Biochemist: The target is a RanBP2-type domain-containing protein from Gammaproteobacteria: MSAREVYLAADPVNAEIAKDVLVNHGIAAHVRSQHLWGGMGELPANVYPSVWVDEADDYDAARALIVDFERGALNDGRPWQCPACGEYLDAQFEQCWNCETLKPAD

The starting design is a 90-residue minibinder: SVDVDEFVNLVEDVLSPEQLRKLRRNVERMLKSRRHRRLLEEAYREIMRNRELFVRMVREDPIYRAALANPQSFQTFLRQLVKYFKALRQ

Predicted structure:
């Protein structure tokens, strides 16, 4: 299985946010700098980092997550508070990002 | 310290009312957390030094608008913004 590009980012901040969304939903992902010139030290005018899933089979799930995240205000269910550490989490998260406690059934 | 009204006002014309409410909640919650208060204060300083660039980034990119409204992504956004804005000064 090979890595596959799922998102072309506008800048490094954008790329890290998108990657973090995927990782927090259980999809292994990483950031690549797509147009860097190794060894030359010069960059083309449109250097864009990209986000890759480590497993190509995760492509469709990753695309759906990024689209849903961009629409974040449209996917708001009832937020929940982690019973172990007190962090607030959006309804779409099934596990606390801070302490990995699972969302209570109730 | 962080002026929550000034911070929210920077993006008042760019975010929806629901996104603004969530941003304010995210900021207020981070101010109460010892773990996150230092990050928020550092990010606020960098954002205020780079107001025009910050507003343009949020206006042009739905990822940034979503991140401001999402408590988990908000922290990642702030961390990465601090790194990015500090690098621009070099």

Where do they meet?

Structural biologist: Binder helices 4 and 5 cover a hydrophobic patch formed by target Tyr7, Val13, Ile17 and Phe69, bordered by Asn14 and the acidic Asp11, Glu16, Asp20 and Glu70. All structures and binding outcomes here are computed, not measured. Each round edits the parent, meaning the best binder so far.

Biochemist: Start with K22F/P62A/F77V. Binder Lys22 has no steady contact, Pro62 rests on target Glu70, and Phe77 covers target Val13 and Ile17. Is this harmful or helpful?

Structural biologist: Neither, apparently: predicted binding is similar, and the parent stays. Ala62 keeps its contact, while Val77 retains target Ile17 but loses Val13. An aromatic ring seems dispensable at 77.

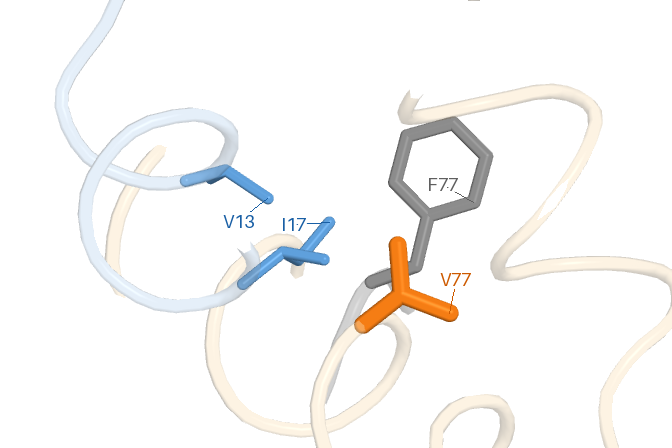
F77V beside target Val13 and Ile17, with the old side chain gray, the new one orange and target residues blue. Here and below, any dashes link polar atoms that lie close in one sampled model; the description keeps to bonds found in a majority of the models.

Biochemist: Binder Glu18 has no steady partner, while Asn70 and Ser73 touch target Phe69. Rate E18R/N70Q/S73T: helps, hurts, or neutral?

Structural biologist: Hurts, in the prediction. Gln70 hydrogen-bonds to target Gln92 and Arg18 grazes target Asn75, but the pose shifts and binder Ala66 leaves target Glu70. Extra bulk against Phe69 may displace the binder.

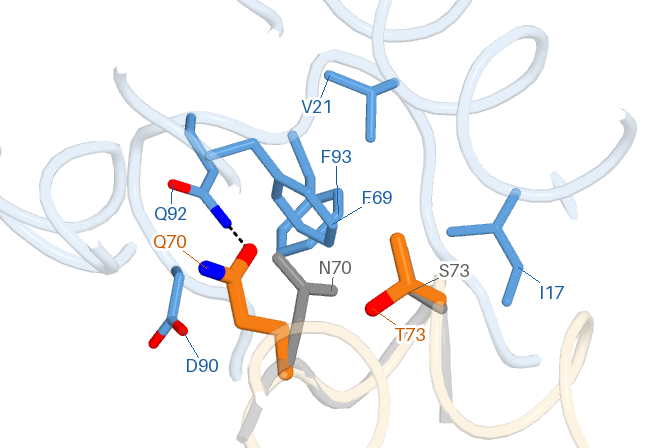
N70Q and S73T near target Phe69 and Gln92.

Biochemist: Binder Arg25 and Arg35 lack steady contacts, and Leu81 grazes target Val13. Is it true that R25M/R35L/L81E would leave binding unaffected?

Structural biologist: No, predicted binding drops sharply, with no reliable placement of the binder. A charge at 81, beside hydrophobic Val13, is a plausible cause.

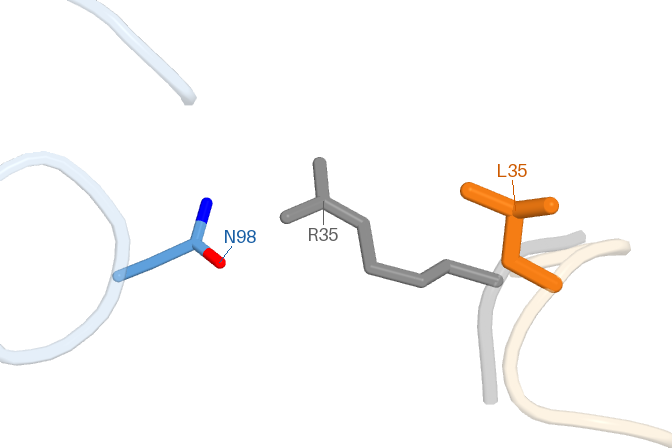
R35L overlaid on the parent's pose, near target Asn98.

Biochemist: Binder Ile63, in helix 4, nestles against target Tyr7, Ile17 and Glu70; Gln19 and Gln75 lack steady partners. Choose one label for Q19N/I63S/Q75F: beneficial, detrimental, or neutral.

Structural biologist: Strongly detrimental in the model, leaving the pose uncertain. Small, polar serine probably cannot replace isoleucine's hydrophobic packing.

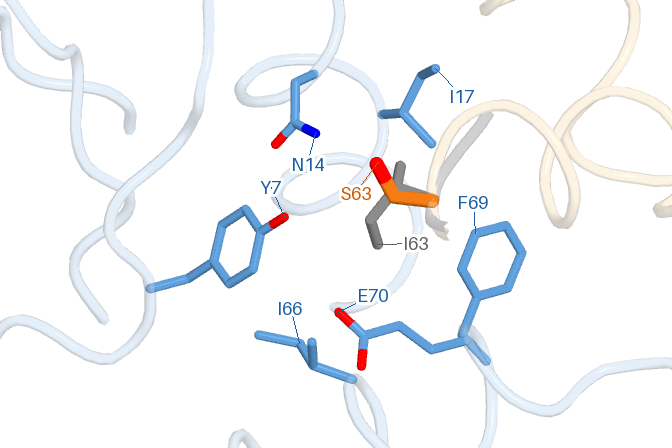
I63S overlaid on the parent's pose, near target Tyr7, Ile17 and Glu70.

Biochemist: E18R/P62Y/A66V changes binder Glu18, off the interface, Pro62, against target Glu70, and Ala66, against target Phe69 and Glu70. Harmful or helpful?

Structural biologist: Very harmful, the prediction suggests, and no convincing complex emerges. Helix 4 may lie too close to the target for larger side chains.

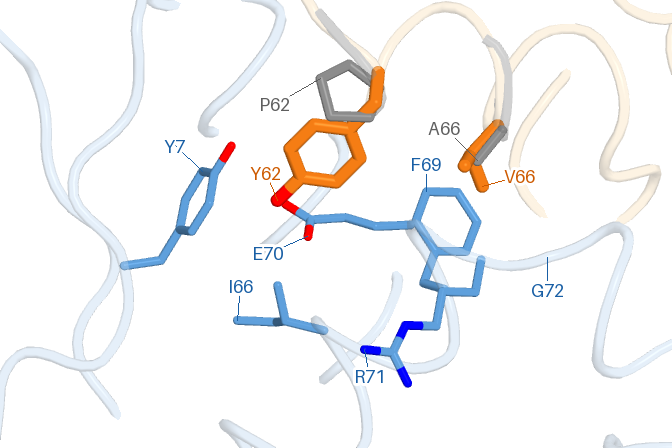
P62Y and A66V overlaid on the parent's pose, near target Phe69 and Glu70.

Biochemist: I63F/A66W puts aromatic rings where binder Ile63 meets target Tyr7 and Ile17, and Ala66 meets target Phe69. Does it help, hurt, or neither?

Structural biologist: It hurts predicted binding badly, and the pose is unresolved. Both rings are hydrophobic, so the trouble is probably fit.

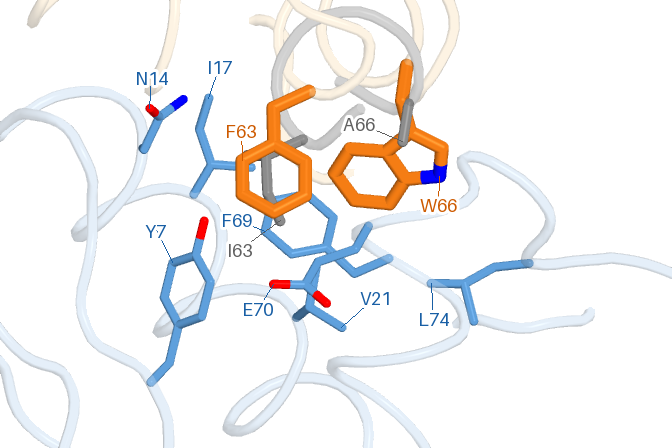
I63F and A66W near target Tyr7, Ile17 and Phe69.

Biochemist: Would E18Y/A66D/S73Y leave binding unaffected? Binder Ala66 and Ser73 both touch target Phe69, while Glu18 has no partner.

Structural biologist: No, modelled binding falls steeply, without a dependable pose. Target Glu70 could repel Asp66, and Tyr73 could crowd target Phe69.

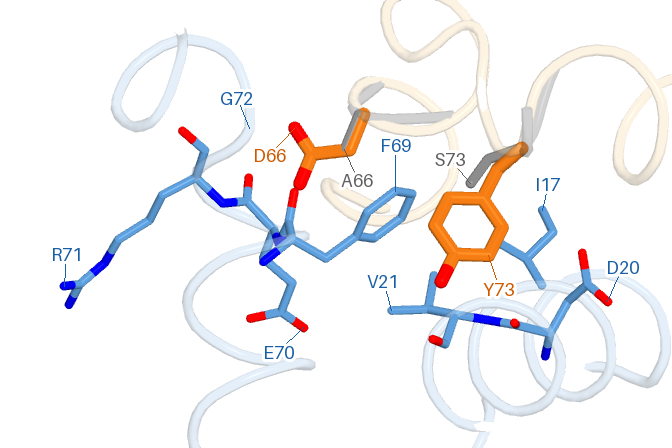
S73Y and A66D overlaid on the parent's pose, near target Phe69 and Glu70.

Biochemist: Binder Tyr64, Ala67 and Thr76 all touch target Ile17. Tyr64 also hydrogen-bonds to target Asp11 and the Asn14 backbone, and Thr76 to target Asp20. Which label suits Y64M/A67D/T76M?

Structural biologist: Severely detrimental, by prediction, with no trustworthy pose. The methionines would give up those hydrogen bonds, and Asp67 would press a charge against a hydrophobic surface.

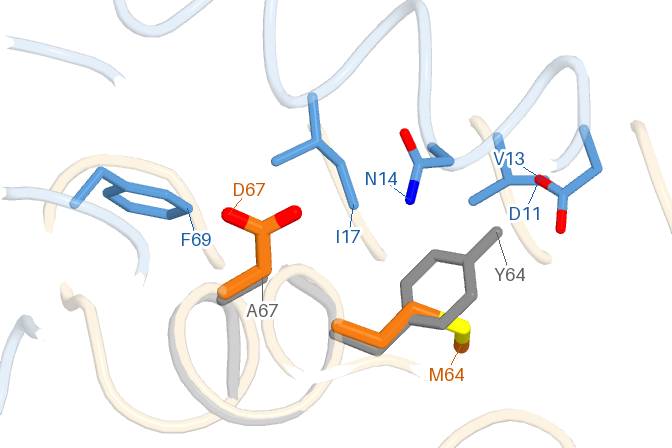
Y64M and A67D overlaid on the parent's pose, near target Asp11 and Ile17.

Biochemist: Binder Gln72 touches target Phe93, Gln75 has no steady contact, and Thr76 bonds to target Asp20. Is Q72E/Q75Y/T76L harmful or helpful?

Structural biologist: Harmful, according to the model, and the placement is uncertain. Glu72 may be unwelcome near this acidic surface, though its effect isn't isolated.

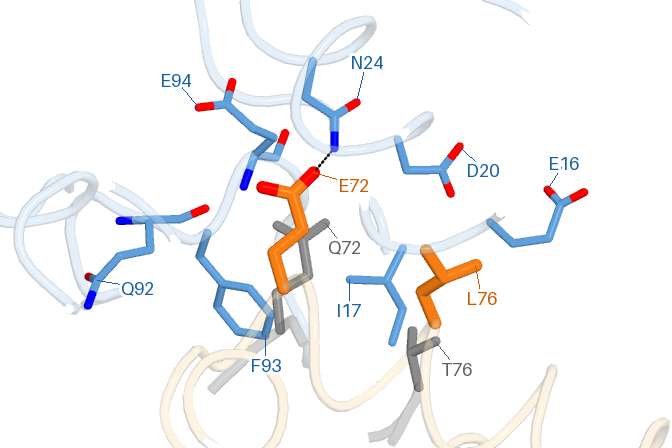
Q72E and T76L near target Asp20, Phe93 and Glu94.

Biochemist: Binder Ala67 and Phe77 both lean on target Ile17. Rate A67V/F77D: helps, hurts, or neutral?

Structural biologist: Hurts greatly, as computed, leaving no credible pose. Burying aspartate against the hydrophobic patch is probably costly, and valine may overfill position 67.

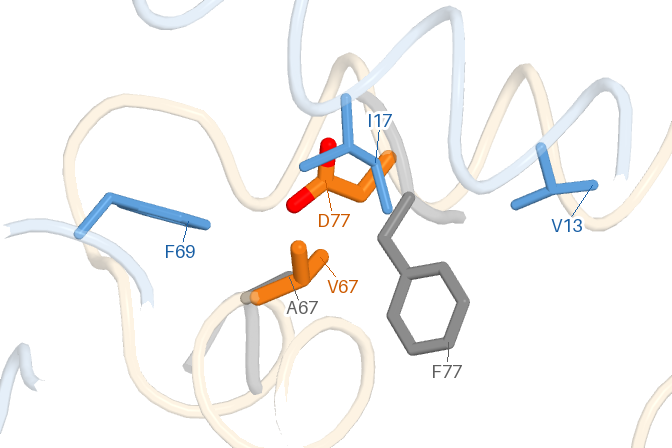
F77D and A67V overlaid on the parent's pose, near target Val13, Ile17 and Phe69.

Biochemist: I63T/S73G trims binder Ile63, against target Tyr7 and Ile17, and Ser73, against target Phe69. Would binding be unaffected?

Structural biologist: No, a large drop is predicted, with the binder's position unclear. Threonine offers less hydrophobic surface, and glycine may loosen helix 5.

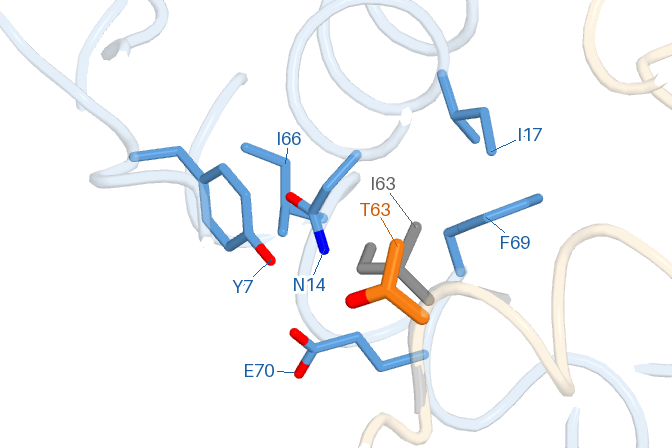
I63T overlaid on the parent's pose, near target Tyr7, Ile17 and Phe69.

Biochemist: Binder Arg29 grazes target Tyr88, Tyr64 bonds to target Asp11, and Ala66 touches target Glu70. Is R29M/Y64K/A66D beneficial, detrimental, or neutral?

Structural biologist: Highly detrimental in the prediction, with no reliable complex. Aspartate again sits near target Glu70, but any of these edits could contribute.

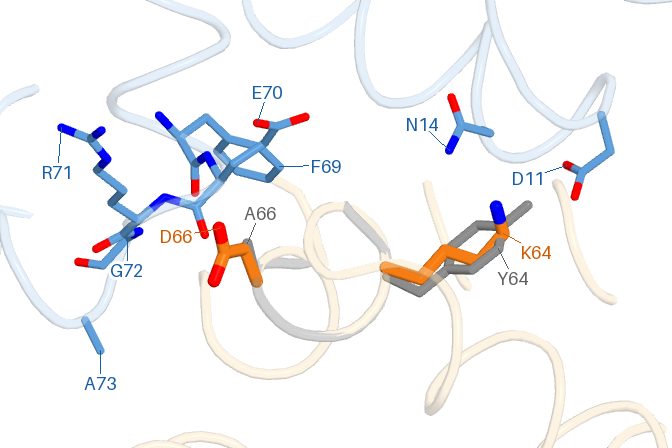
Y64K and A66D overlaid on the parent's pose, near target Asp11 and Glu70.

Biochemist: Binder Arg35 lacks a steady partner, loop residue Asn70 touches target Phe69, and Leu81 brushes target Val13. Is R35Y/N70M/L81I harmful or helpful?

Structural biologist: Harmful, as modelled. Met70 and Ile81 pack against those same partners, but the pose shifts and binder Ala66 loses target Glu70. That also accompanies Gln70, so a longer residue here may pry helix 4 away.

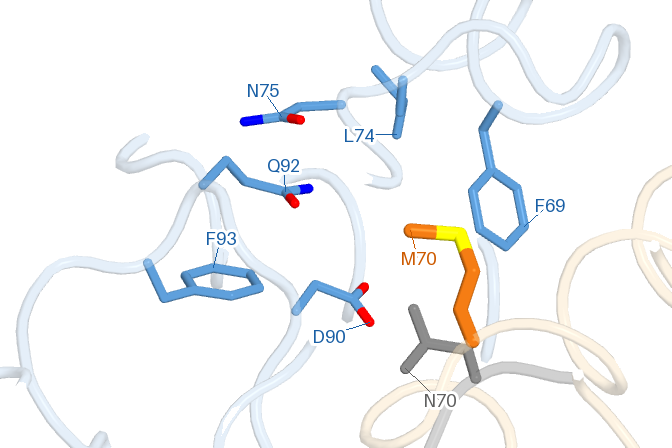
N70M near target Phe69, Leu74 and Gln92.

Biochemist: In binder helix 5, Pro71 has no steady contact, Thr76 meets target Ile17 and Asp20, and Phe77 covers target Val13 and Ile17. How do you rate P71Q/T76L/F77T?

Structural biologist: It helps predicted binding and becomes the parent. Gln71 hydrogen-bonds to the backbone of target Asp90 and lies against Phe93 and Trp97. Leu76 touches target Asp20, Thr77 keeps target Ile17, and binder Ile63 gains target Ala18. Gln71's reach may explain the gain, but the edits share the credit.

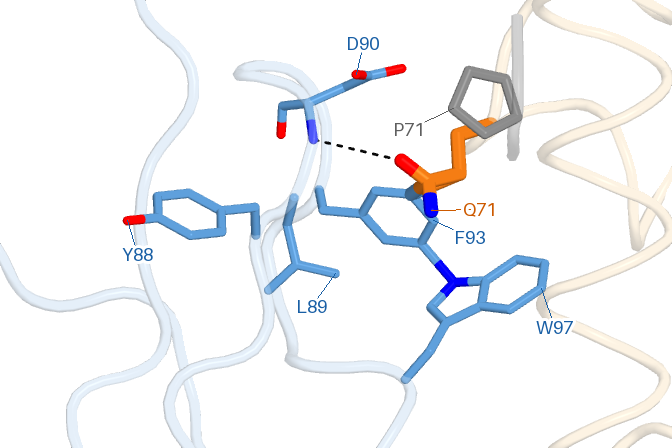
P71Q near target Asp90, Phe93 and Trp97.

Biochemist: In this parent, Arg25 forms a salt bridge with target Asp90, while Ile63 and Ala67 both touch target Ile17 and Phe69. Would R25F/I63Y/A67R leave binding unaffected?

Structural biologist: No, expected binding plunges, and no clear pose remains. Phenylalanine cannot keep the salt bridge, and the larger helix 4 residues probably clash.

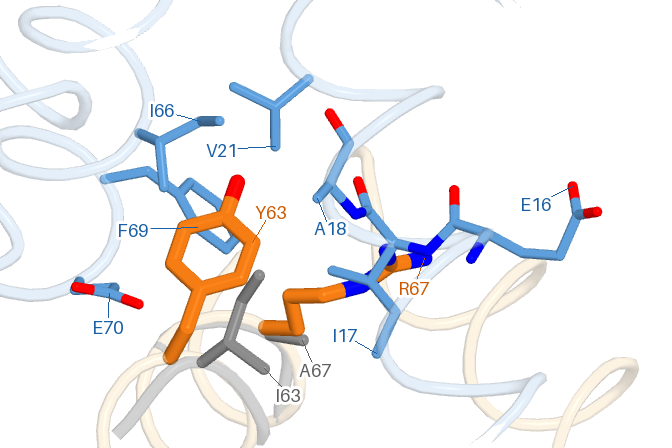
I63Y and A67R overlaid on the parent's pose, near target Ile17 and Phe69.

Biochemist: Binder Tyr64 contacts target Asp11, Val13, Asn14 and Ile17, and binder Gln75 now touches target Trp97. Choose a label for Y64K/Q75Y.

Structural biologist: Beneficial, by prediction, so both edits carry forward. Lys64 forms a salt bridge with target Asp11 and a hydrogen bond with Asn14, while Tyr75 stays against target Trp97. A positive charge seems to suit this acidic edge. That casts suspicion on Y64K's earlier companions, especially A66D, although the parent differs.

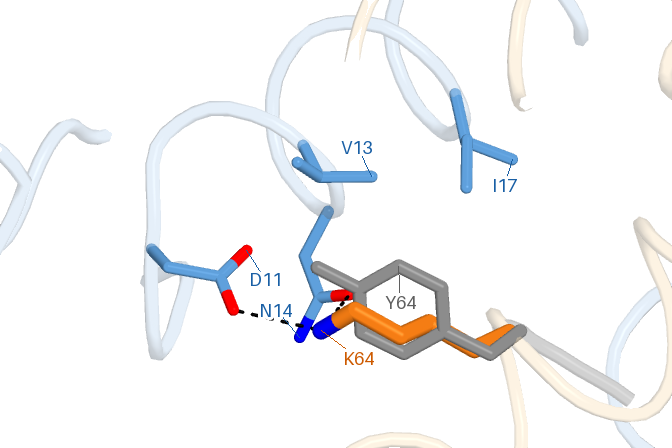
Y64K near target Asp11, Val13, Asn14 and Ile17.

Biochemist: Binder Arg29 rests on target Tyr88, and Lys64 pairs with target Asp11. Is R29N/K64N harmful or helpful?

Structural biologist: Very harmful, the model suggests, with no dependable placement. Short, neutral asparagine cannot make the salt bridge, though losing Arg29 may matter too.

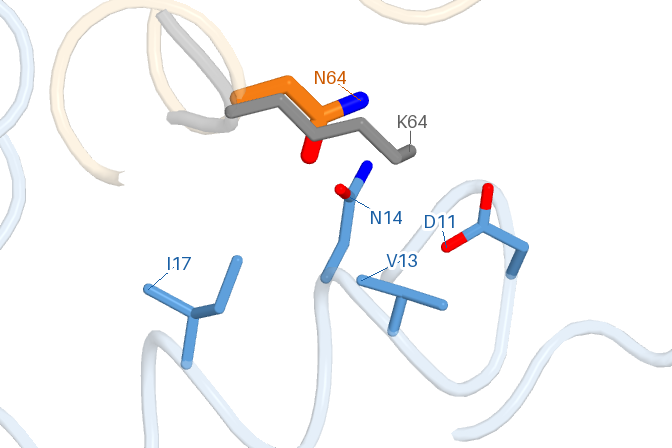
K64N overlaid on the parent's pose, near target Asp11 and Asn14.

Biochemist: Binder Arg35 brushes target Asn98, Lys64 holds target Asp11 and Asn14, and Leu88 has no steady contact. Rate R35P/K64R/L88I.

Structural biologist: It hurts heavily in the prediction, leaving the pose in doubt. Arginine keeps the charge but may fit poorly, or proline may disrupt helix 3.

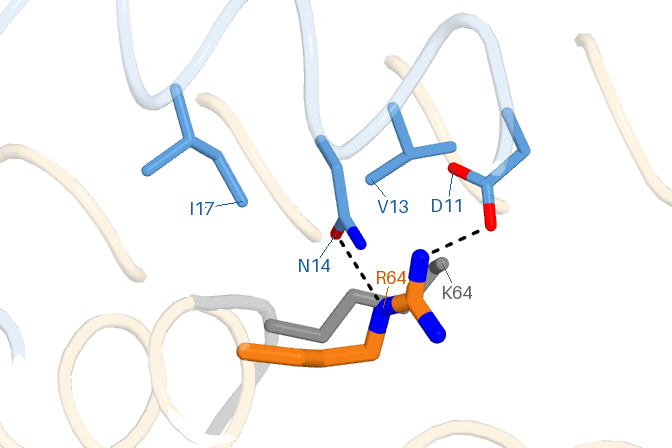
K64R near target Asp11 and Asn14.

Biochemist: Binder Ser33 and Arg35 graze target Asn98. Binder Asp61, just before helix 4, hydrogen-bonds to target Asn14 and lies near Asp11. Is it true that S33D/R35H/D61N would leave binding unaffected?

Structural biologist: No, predicted binding rises, making this the parent. Asp33 and His35 have no steady contacts, and the pose shifts. Asn61 keeps the hydrogen bond without a negative charge beside target Asp11. Relieved repulsion is plausible, though D61N isn't tested alone.

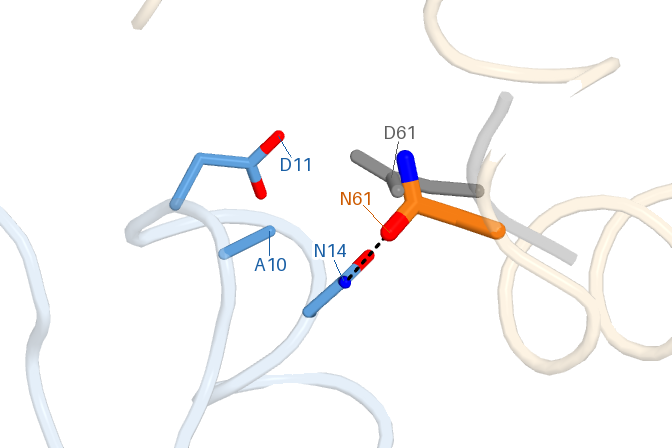
D61N near target Ala10, Asp11 and Asn14.

Biochemist: Which design is best overall?

Structural biologist: This one, predicted to bind far better than the start, combines P71Q/T76L/F77T, Y64K/Q75Y and S33D/R35H/D61N: SVDVDEFVNLVEDVLSPEQLRKLRRNVERMLKDRHHRRLLEEAYREIMRNRELFVRMVRENPIKRAALANQQSFYLTLRQLVKYFKALRQ

In its shifted pose, target Asp76 forms a salt bridge with binder Arg25, touches Gln71 and shares a backbone hydrogen bond with Gln72. The earlier contacts with target Asp90, Phe93 and Trp97 no longer feature.

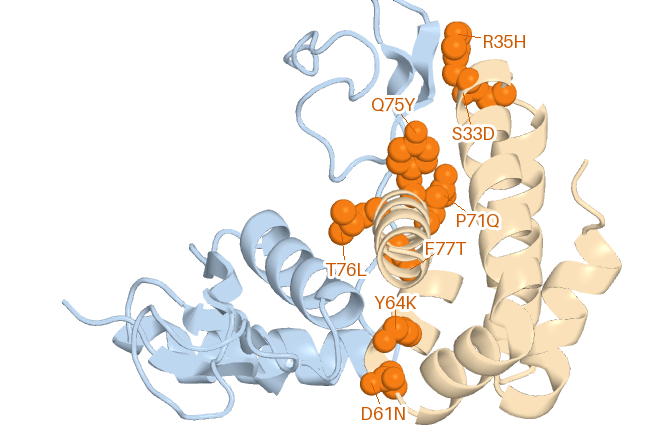
The final complex, with the target pale blue, the binder pale orange and side chains that differ from the start as orange spheres.

Biochemist: So what does this target want from a binder?

Structural biologist: The edits come in groups, so individual preferences are inferences. The predictions favor a snug helix 4, with Ile63 on the hydrophobic patch and small Ala66 and Ala67 against target Phe69. Beside target Asp11 and Asn14, they favor lysine at binder position 64 and a neutral hydrogen-bonding residue at 61.

They also favor keeping binder Asn70 and Ser73 compact. Helix 5 accommodates Leu76 and Thr77, while its Gln80, Leu81 and Tyr84 cover target Val13. They argue against replacing Ile63 with polar or aromatic residues, enlarging positions 66, 67 or 70, and putting acidic side chains at 66, 67, 77 or 81, which face the hydrophobic patch.